# Nanobody mutations against HypA

The target is the bacterial hydrogenase maturation factor HypA.

Target sequence: MHELSIALNLVEIVEEAARRAGAECVVAVHLRLGAMSGVVREALEFCFPLAAQDTLLADARLEIEMVPLVLACEPCGREVRPAKGSFRCPFCGTPSAQICQGRELEVSGIEVPDSEPTVEEAETSACSGSEMDDRPGTADGKRDVGR

Starting nanobody, numbered sequentially along the chain: EVQLLESGGGLVQAGDSLRLSCAASGRTSSLNAMGWFRQAPGKEREFVAAISWSDGKTYYADSVKGRFTISRDNAKNTVYLQMNSLKPEDTAIYYCAAVNIFLSLGVDREKYYDYWGQGTQVTVSS

This is the structural model for those sequences.
């Protein structure tokens, strides 16, 4: 399945980035997915937990932002959002092959837990979902956990 | 499914400029970034520069920052590496690379790139 291969590559890339940042697990992966990427969102969402088994992403959420198709319409001199399944300007009807956005397959962010407290705390295994921090700092983790 | 072809390598003197090109063919609509790596004799392959396909943002290794410029031609699925103020240390085989899933955090890691060209030799004599 095409989406399973994509999920496996995504997990591998994200897991390596998380390890470089010193993280023991991944809370969430933020993905920008273009309408014209050739990737079916629901299939990728199905495949992701299968690909993530036995990895730092085993309990991670996959957060997908769909990126709509935007065309450049030369007669109108502007960018337009065509009707679903169309490559035509909705204002003048002219077909366009100039795609401004909609082909994305891009990791826009990776959420990891904050540093553990320094108090005496028993070693825990990889992340469990109930203990995740919802506010990972993309600003301070731009090199490791951001874009 | 995606093929990359480098061109523009050659022999130049220290201080000269050289422009490399990398043309992508095949299923290029799935590409989300392209870049350049280089390998000097006896050394590991190292990152040089990359450019994001979606927003045009550029990335450079510290050793080339200010001297090299990566750019792209959207219409031709081609990226260029303009190399100015060349030094003998820039002597290497330069490889073009491309990727389907872009992760800016790992842009400098060769294992994150799906497709590779055959390489073009750049030799800078002193």
């Amino acid at each position: 399945m095409h989406e399973l291969s994509i999920a496996l590559n995504l997990v591998e890339i994200v897991e390596e980035a998380a390890r470089r940042a010193g993280a023991e697990c991944v809370v969430a992966v933020h993905l920008r997915l273009g309408a014209m990427s050739g990737v079916v969102r629901e299939a990728l969402e199905f495949c992701f937990p299968l690909a993530a088994q036995d990895t730092l992403l085993a309990d991670a959420r996959l957060e997908i932002e769909m990126v709509p198709l935007v065309l450049a319409c030369e007669p109108c001199g502007r960018e337009v959002r065509p009707a679903k399944g169309s490559f035509r300007c909705p204002f003048c009807g002219t077909p366009s092959a100039q795609i401004c956005q909609g082909r994305e397959l891009e990791v826009s962010g990776i959420e990891v837990p904050d540093s553990e407290p320094t108090v005496e705390e028993a070693e825990t295994s990889a992340c469990s979902g109930s203990e995740m921090d919802d506010r990972p700092g993309t600003a301070d983790g731009k090199r490791d956990v951001g874009r | 499914e995606v093929q990359l072809l480098e061109s523009g390598g050659g022999l130049v003197q220290a201080g000269d400029s050289l422009r490399l090109s990398c043309a992508a063919s095949g299923r290029t609509s799935s590409l989300n970034a392209m870049g350049w790596f280089r390998q000097a004799p006896g050394k590991e392959r190292e990152f040089v520069a990359a450019i994001s396909w979606s927003d045009g943002k550029t990335y450079y290794a510290d050793s080339v920052k200010g001297r090299f410029t990566i750019s792209r031609d959207n219409a031709k699925n081609t990226v260029y590496l303009q190399m100015n103020s060349l030094k003998p240390e820039d002597t290497a085989i330069y490889y073009c690379a491309a990727v389907n899933i872009f992760l800016s955090l790992g842009v400098d890691r060769e294992k994150y790139y799906d497709y590779w060209g055959q390489g073009t030799q750049v030799t800078v004599s002193s």

Every structure and outcome here comes from computation rather than from an experiment.

## Round 1

Q: What does G106K do in the nanobody's CDR3?

A: It is predicted to be harmful. Lysine adds charge and restricts a flexible glycine position, but neither version has a reliable placement on HypA, so contacts cannot explain the result.

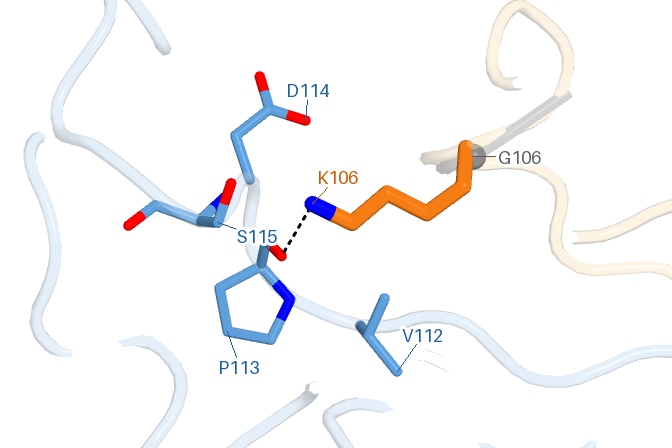
G106K near HypA Val112 to Ser115, with the old binder overlaid on the new pose (old side chain gray, new orange, target residues blue). In every panel, a dashed line is a polar contact in that particular model; only those that persist from model to model count as bonds in the text.

## Round 2

Q: How do S29D in CDR1 and G106W and Y112R in CDR3 fare together?

A: The variant underperforms in silico. It adds opposite charges and a bulky ring without settling into a trustworthy position, and no single mutation can be blamed.

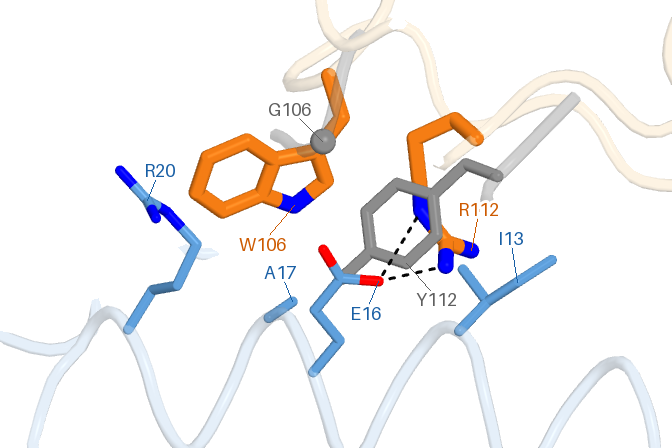
Y112R and G106W with HypA Ile13, Glu16, Ala17 and Arg20.

## Round 3

Q: What follows from N32Y in CDR1?

A: Predicted affinity decreases. The docking is uncertain with either the small amide or the aromatic ring, leaving the cause unknown.

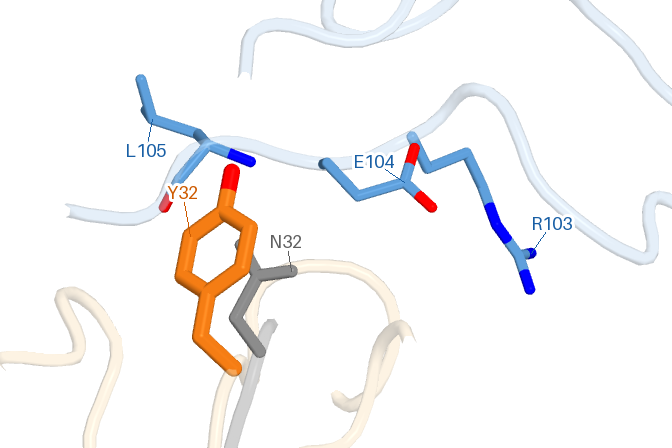
N32Y with HypA Arg103, Glu104 and Leu105.

## Round 4

Q: What about combining S29W in CDR1, D55W in CDR2 and I101V in CDR3?

A: The combination is predicted to be harmful. Adding tryptophans and trimming Ile101 yields no dependable binding mode, so the starting nanobody remains the parent.

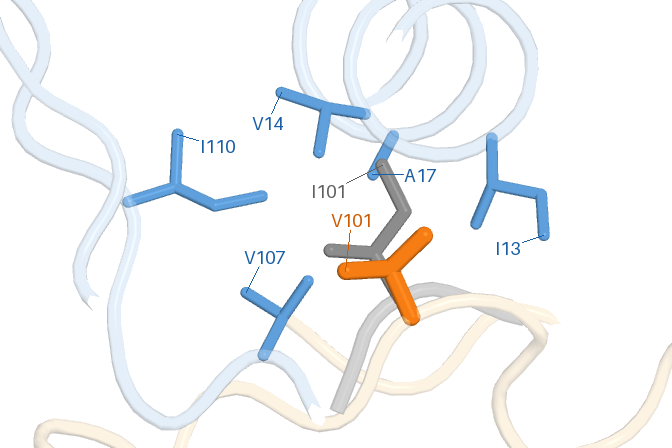
I101V near HypA Ile13, Val14, Val107 and Ile110, with the old binder overlaid on the new pose.

## Round 5

Q: How does F102N in CDR3 compare with the parent?

A: It underperforms in silico. A hydrophobic ring gives way to a small polar group, but both complexes are too uncertain to show why that matters.

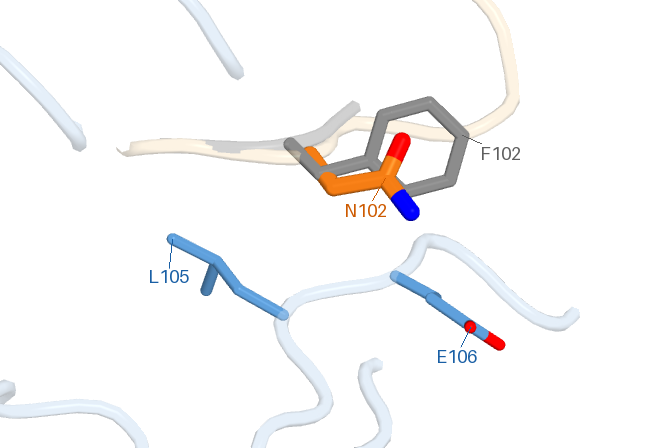
F102N near HypA Leu105 and Glu106, with the old binder overlaid on the new pose.

## Round 6

Q: What does D114N do at the end of CDR3?

A: Predicted affinity increases greatly, and this variant becomes the parent. The nanobody now docks convincingly, with its Asn114 grazing HypA's helical Asn9. So light a contact hardly explains the gain. Asparagine keeps aspartate's shape without its charge, so a negative charge here may have been unfavorable.

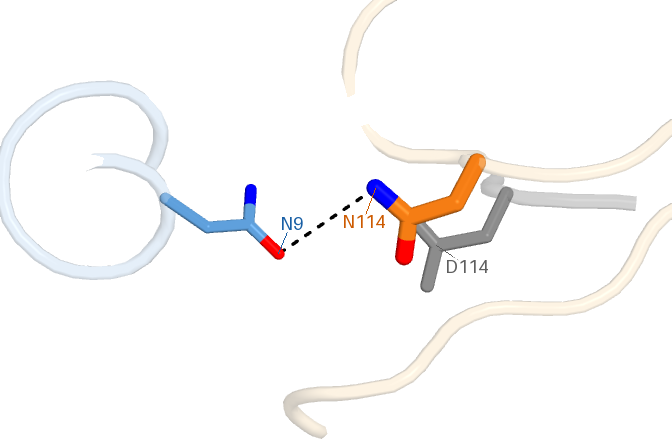
D114N with HypA Asn9.

## Round 7

Q: How does S104P in CDR3 fare?

A: It is predicted to be harmful and is dropped. The nanobody's Ser104 has no lasting contact with HypA, whereas proline rests against the target's strand residue Glu106. An added contact evidently does not guarantee a gain, and this one leaves the loss unexplained.

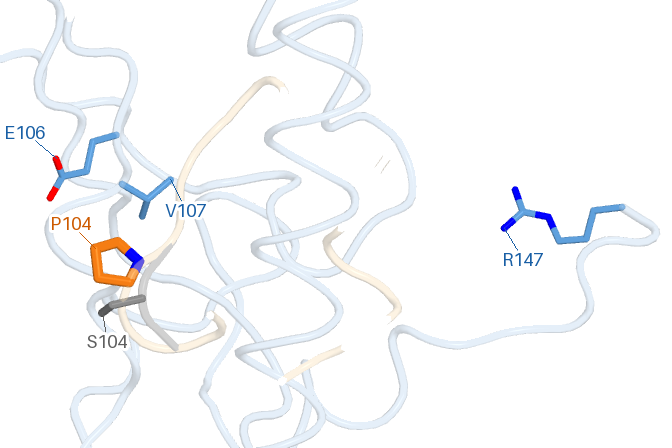
S104P with HypA Glu106, Val107 and Arg147.

## Round 8

Q: What happens with N32T in CDR1, K57Y in CDR2 and G106A in CDR3?

A: The variant underperforms badly in silico. In the parent, Asn32 lies against HypA Leu105 and hydrogen-bonds to its backbone, Gly106 brushes HypA Arg20, and Lys57 makes no consistent contact. The variant has no reliable placement. The shorter threonine might miss that backbone bond, but the mutations cannot be separated.

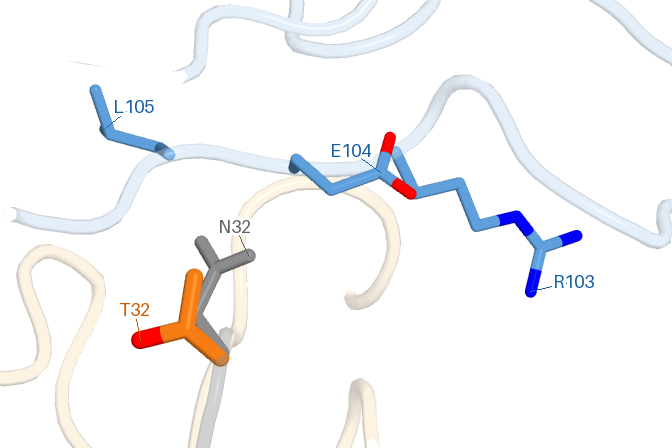
N32T with HypA Arg103, Glu104 and Leu105.

## Round 9

Q: What is the effect of F102R, S104R and R109I, all in CDR3?

A: Predicted affinity decreases sharply. The parent's Phe102 forms backbone hydrogen bonds with HypA Leu105 and Val107 and leans on Glu106. Its Arg109 forms a salt bridge with HypA Glu16 and lies against the like-charged Arg20, while its Ser104 is unengaged. The docking becomes uncertain, plausibly because the strand and helix contacts are disturbed together.

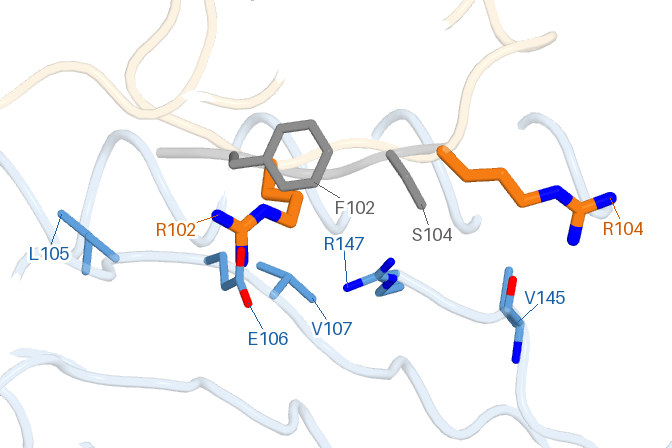
F102R and S104R near HypA Leu105, Glu106, Val107 and Arg147, with the variant overlaid on the parent's pose.

## Round 10

Q: How do N32R in CDR1 and S104P and Y112H in CDR3 fare together?

A: The variant outperforms the parent in silico, and all three mutations are kept. The nanobody's Arg32 still lies against HypA Leu105, but its hydrogen bonding moves from that residue's backbone to those of Ser37 and Arg103. Arginine's long reach and multiple donors suit such loop backbones.

The nanobody's Pro104 adds contact with HypA Glu106, His112 sits against HypA Ile13 as tyrosine did, and Ser54 loses its hydrogen bond to HypA Glu106. Since S104P alone underperforms, the gain presumably involves the other mutations, though neither is isolated.

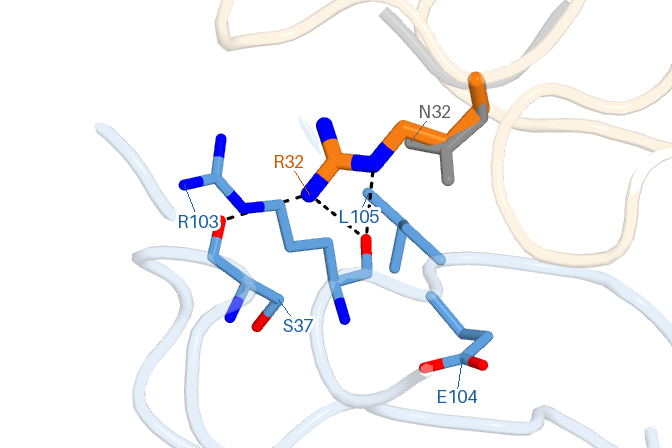
N32R with HypA Ser37, Arg103, Glu104 and Leu105.

## Round 11

Q: What does R109Q do in CDR3?

A: It is predicted to be harmless, with no clear gain, and the parent stays. Glutamine keeps the contact with HypA Arg20, giving up both the like-charge pairing and the salt bridge to HypA Glu16. The nanobody's Lys111 now bridges to Glu16, which may compensate.

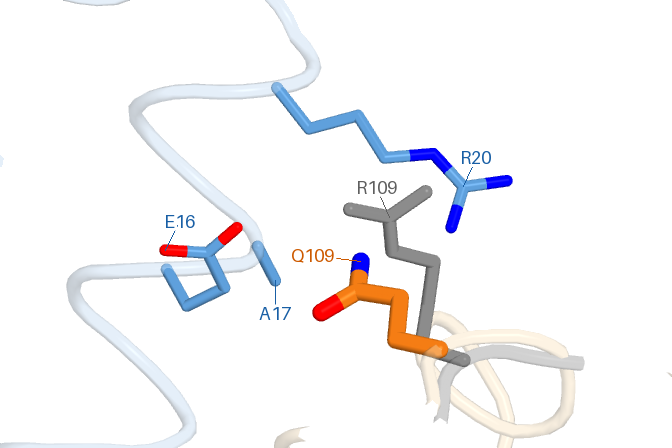
R109Q with HypA Glu16, Ala17 and Arg20.

## Round 12

Q: How does F102V in CDR3 compare with the parent?

A: It falls far short in silico. Valine preserves the backbone bonds to HypA Leu105 and Val107 and still touches Glu106, so the contacts do not explain the drop. Phenylalanine's broad ring may cover more surface or support the loop's shape.

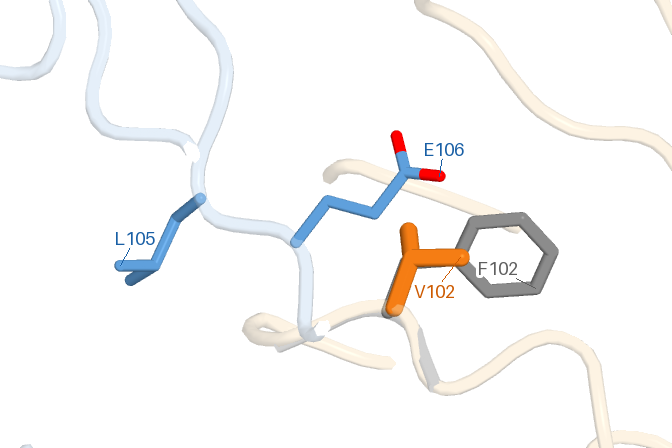
F102V with HypA Leu105 and Glu106.

## Round 13

Q: What about F102S at the same position?

A: Predicted affinity decreases steeply. Serine retains the same strand contacts, and the nanobody's Asn100 even gains a hydrogen bond to HypA Asn9. Since both a small hydrophobic and a small polar residue underperform, the ring itself probably matters.

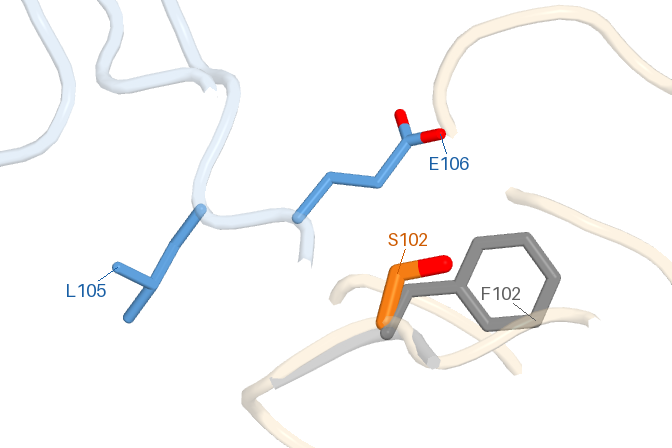
F102S with HypA Leu105 and Glu106.

## Round 14

Q: What follows from N100L in CDR3?

A: It is predicted to be helpful and joins the parent. Like asparagine, leucine only skims HypA Asn9 and Leu105, while the nanobody's Arg109 gains close contact with HypA Glu16. A nonpolar side chain may suit the neighborhood of the target's Leu105, though the direct contacts reveal little.

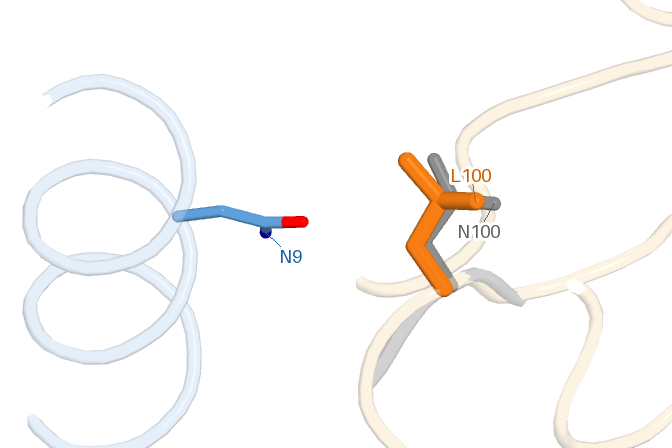
N100L with HypA Asn9.

## Round 15

Q: How do R32F in CDR1 and D108Y and R109N in CDR3 fare?

A: Together they are predicted to be very harmful, and the docking becomes unreliable. Phenylalanine's side chain cannot reproduce Arg32's hydrogen bonds to the backbone of HypA Ser37 and Arg103. The nanobody also loses the charges that pair its Asp108 with HypA Arg20 and its Arg109 with HypA Glu16. Any of these losses could contribute.

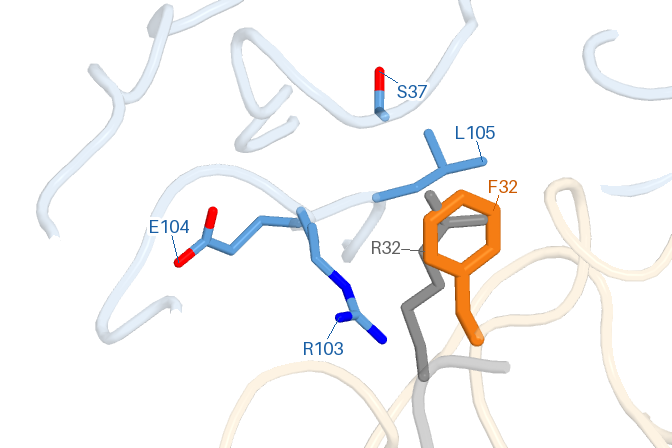
R32F with HypA Ser37, Arg103, Glu104 and Leu105.

## Round 16

Q: What does R109K do in CDR3?

A: It underperforms in silico and is dropped. Lysine stays against the like-charged HypA Arg20 but loses arginine's contact and salt bridge with HypA Glu16. The nanobody's Asp108 also loses its bridge to Arg20, and its His112 loses a hydrogen bond to Glu16. Unlike glutamine, lysine seems to keep the repulsion while nothing replaces the attraction.

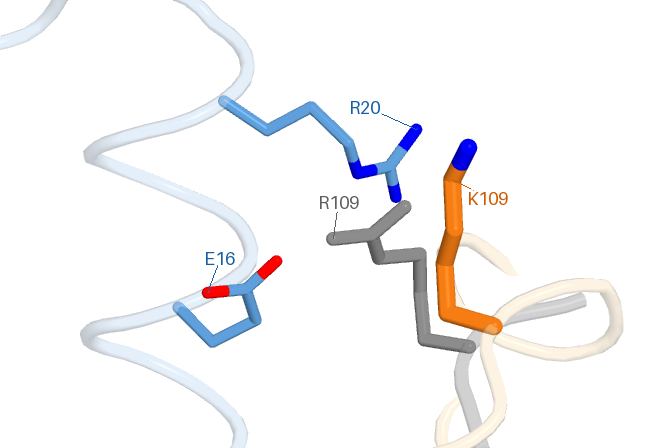
R109K with HypA Glu16 and Arg20.

## The resulting design

The best design is the round 14 variant, carrying N32R, N100L, S104P, Y112H and D114N. It far outperforms the starting nanobody in silico and has a confidently modelled interface.

Final sequence: EVQLLESGGGLVQAGDSLRLSCAASGRTSSLRAMGWFRQAPGKEREFVAAISWSDGKTYYADSVKGRFTISRDNAKNTVYLQMNSLKPEDTAIYYCAAVLIFLPLGVDREKHYNYWGQGTQVTVSS

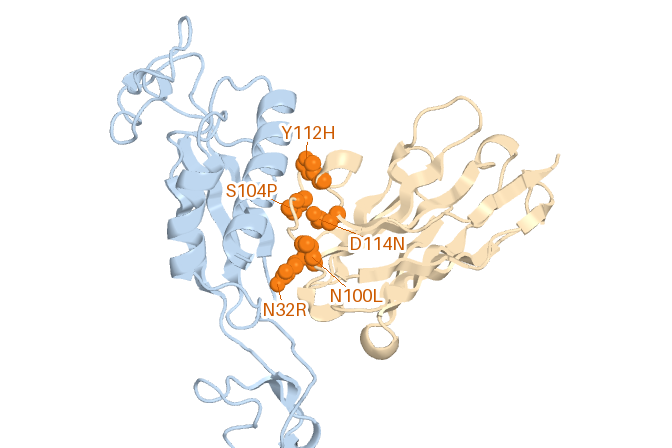
The whole final complex, with HypA pale blue, the nanobody pale orange and side chains that differ from the start as orange spheres.

## What HypA wants from a binder

The predictions favor a CDR3 that spans a HypA helix and strand. Nanobody Ile101 supplies hydrophobic contact with the target's Ile6, Leu10, Ile13 and Leu105, and nanobody Leu103 with its Ile13 and Val107. Nanobody Phe102 pairs with the strand backbone and appears to need its large ring. Leucine is preferred to asparagine at nanobody position 100.

Along the helix, the models favor complementary polar groups: nanobody Asp108 for HypA Arg20, Arg109 and His112 for HypA Glu16, and neutral Asn114 hydrogen-bonding to HypA Asn9. Glutamine is tolerated at 109, where Lys111 takes over the salt bridge. In CDR1, Arg32 provides a long donor for the target's loop backbones, although it, Pro104 and His112 are supported only as a set.

The predictions argue against shrinking the nanobody's Phe102, restoring its Asp114, placing lysine at 109, or removing several polar anchors at once.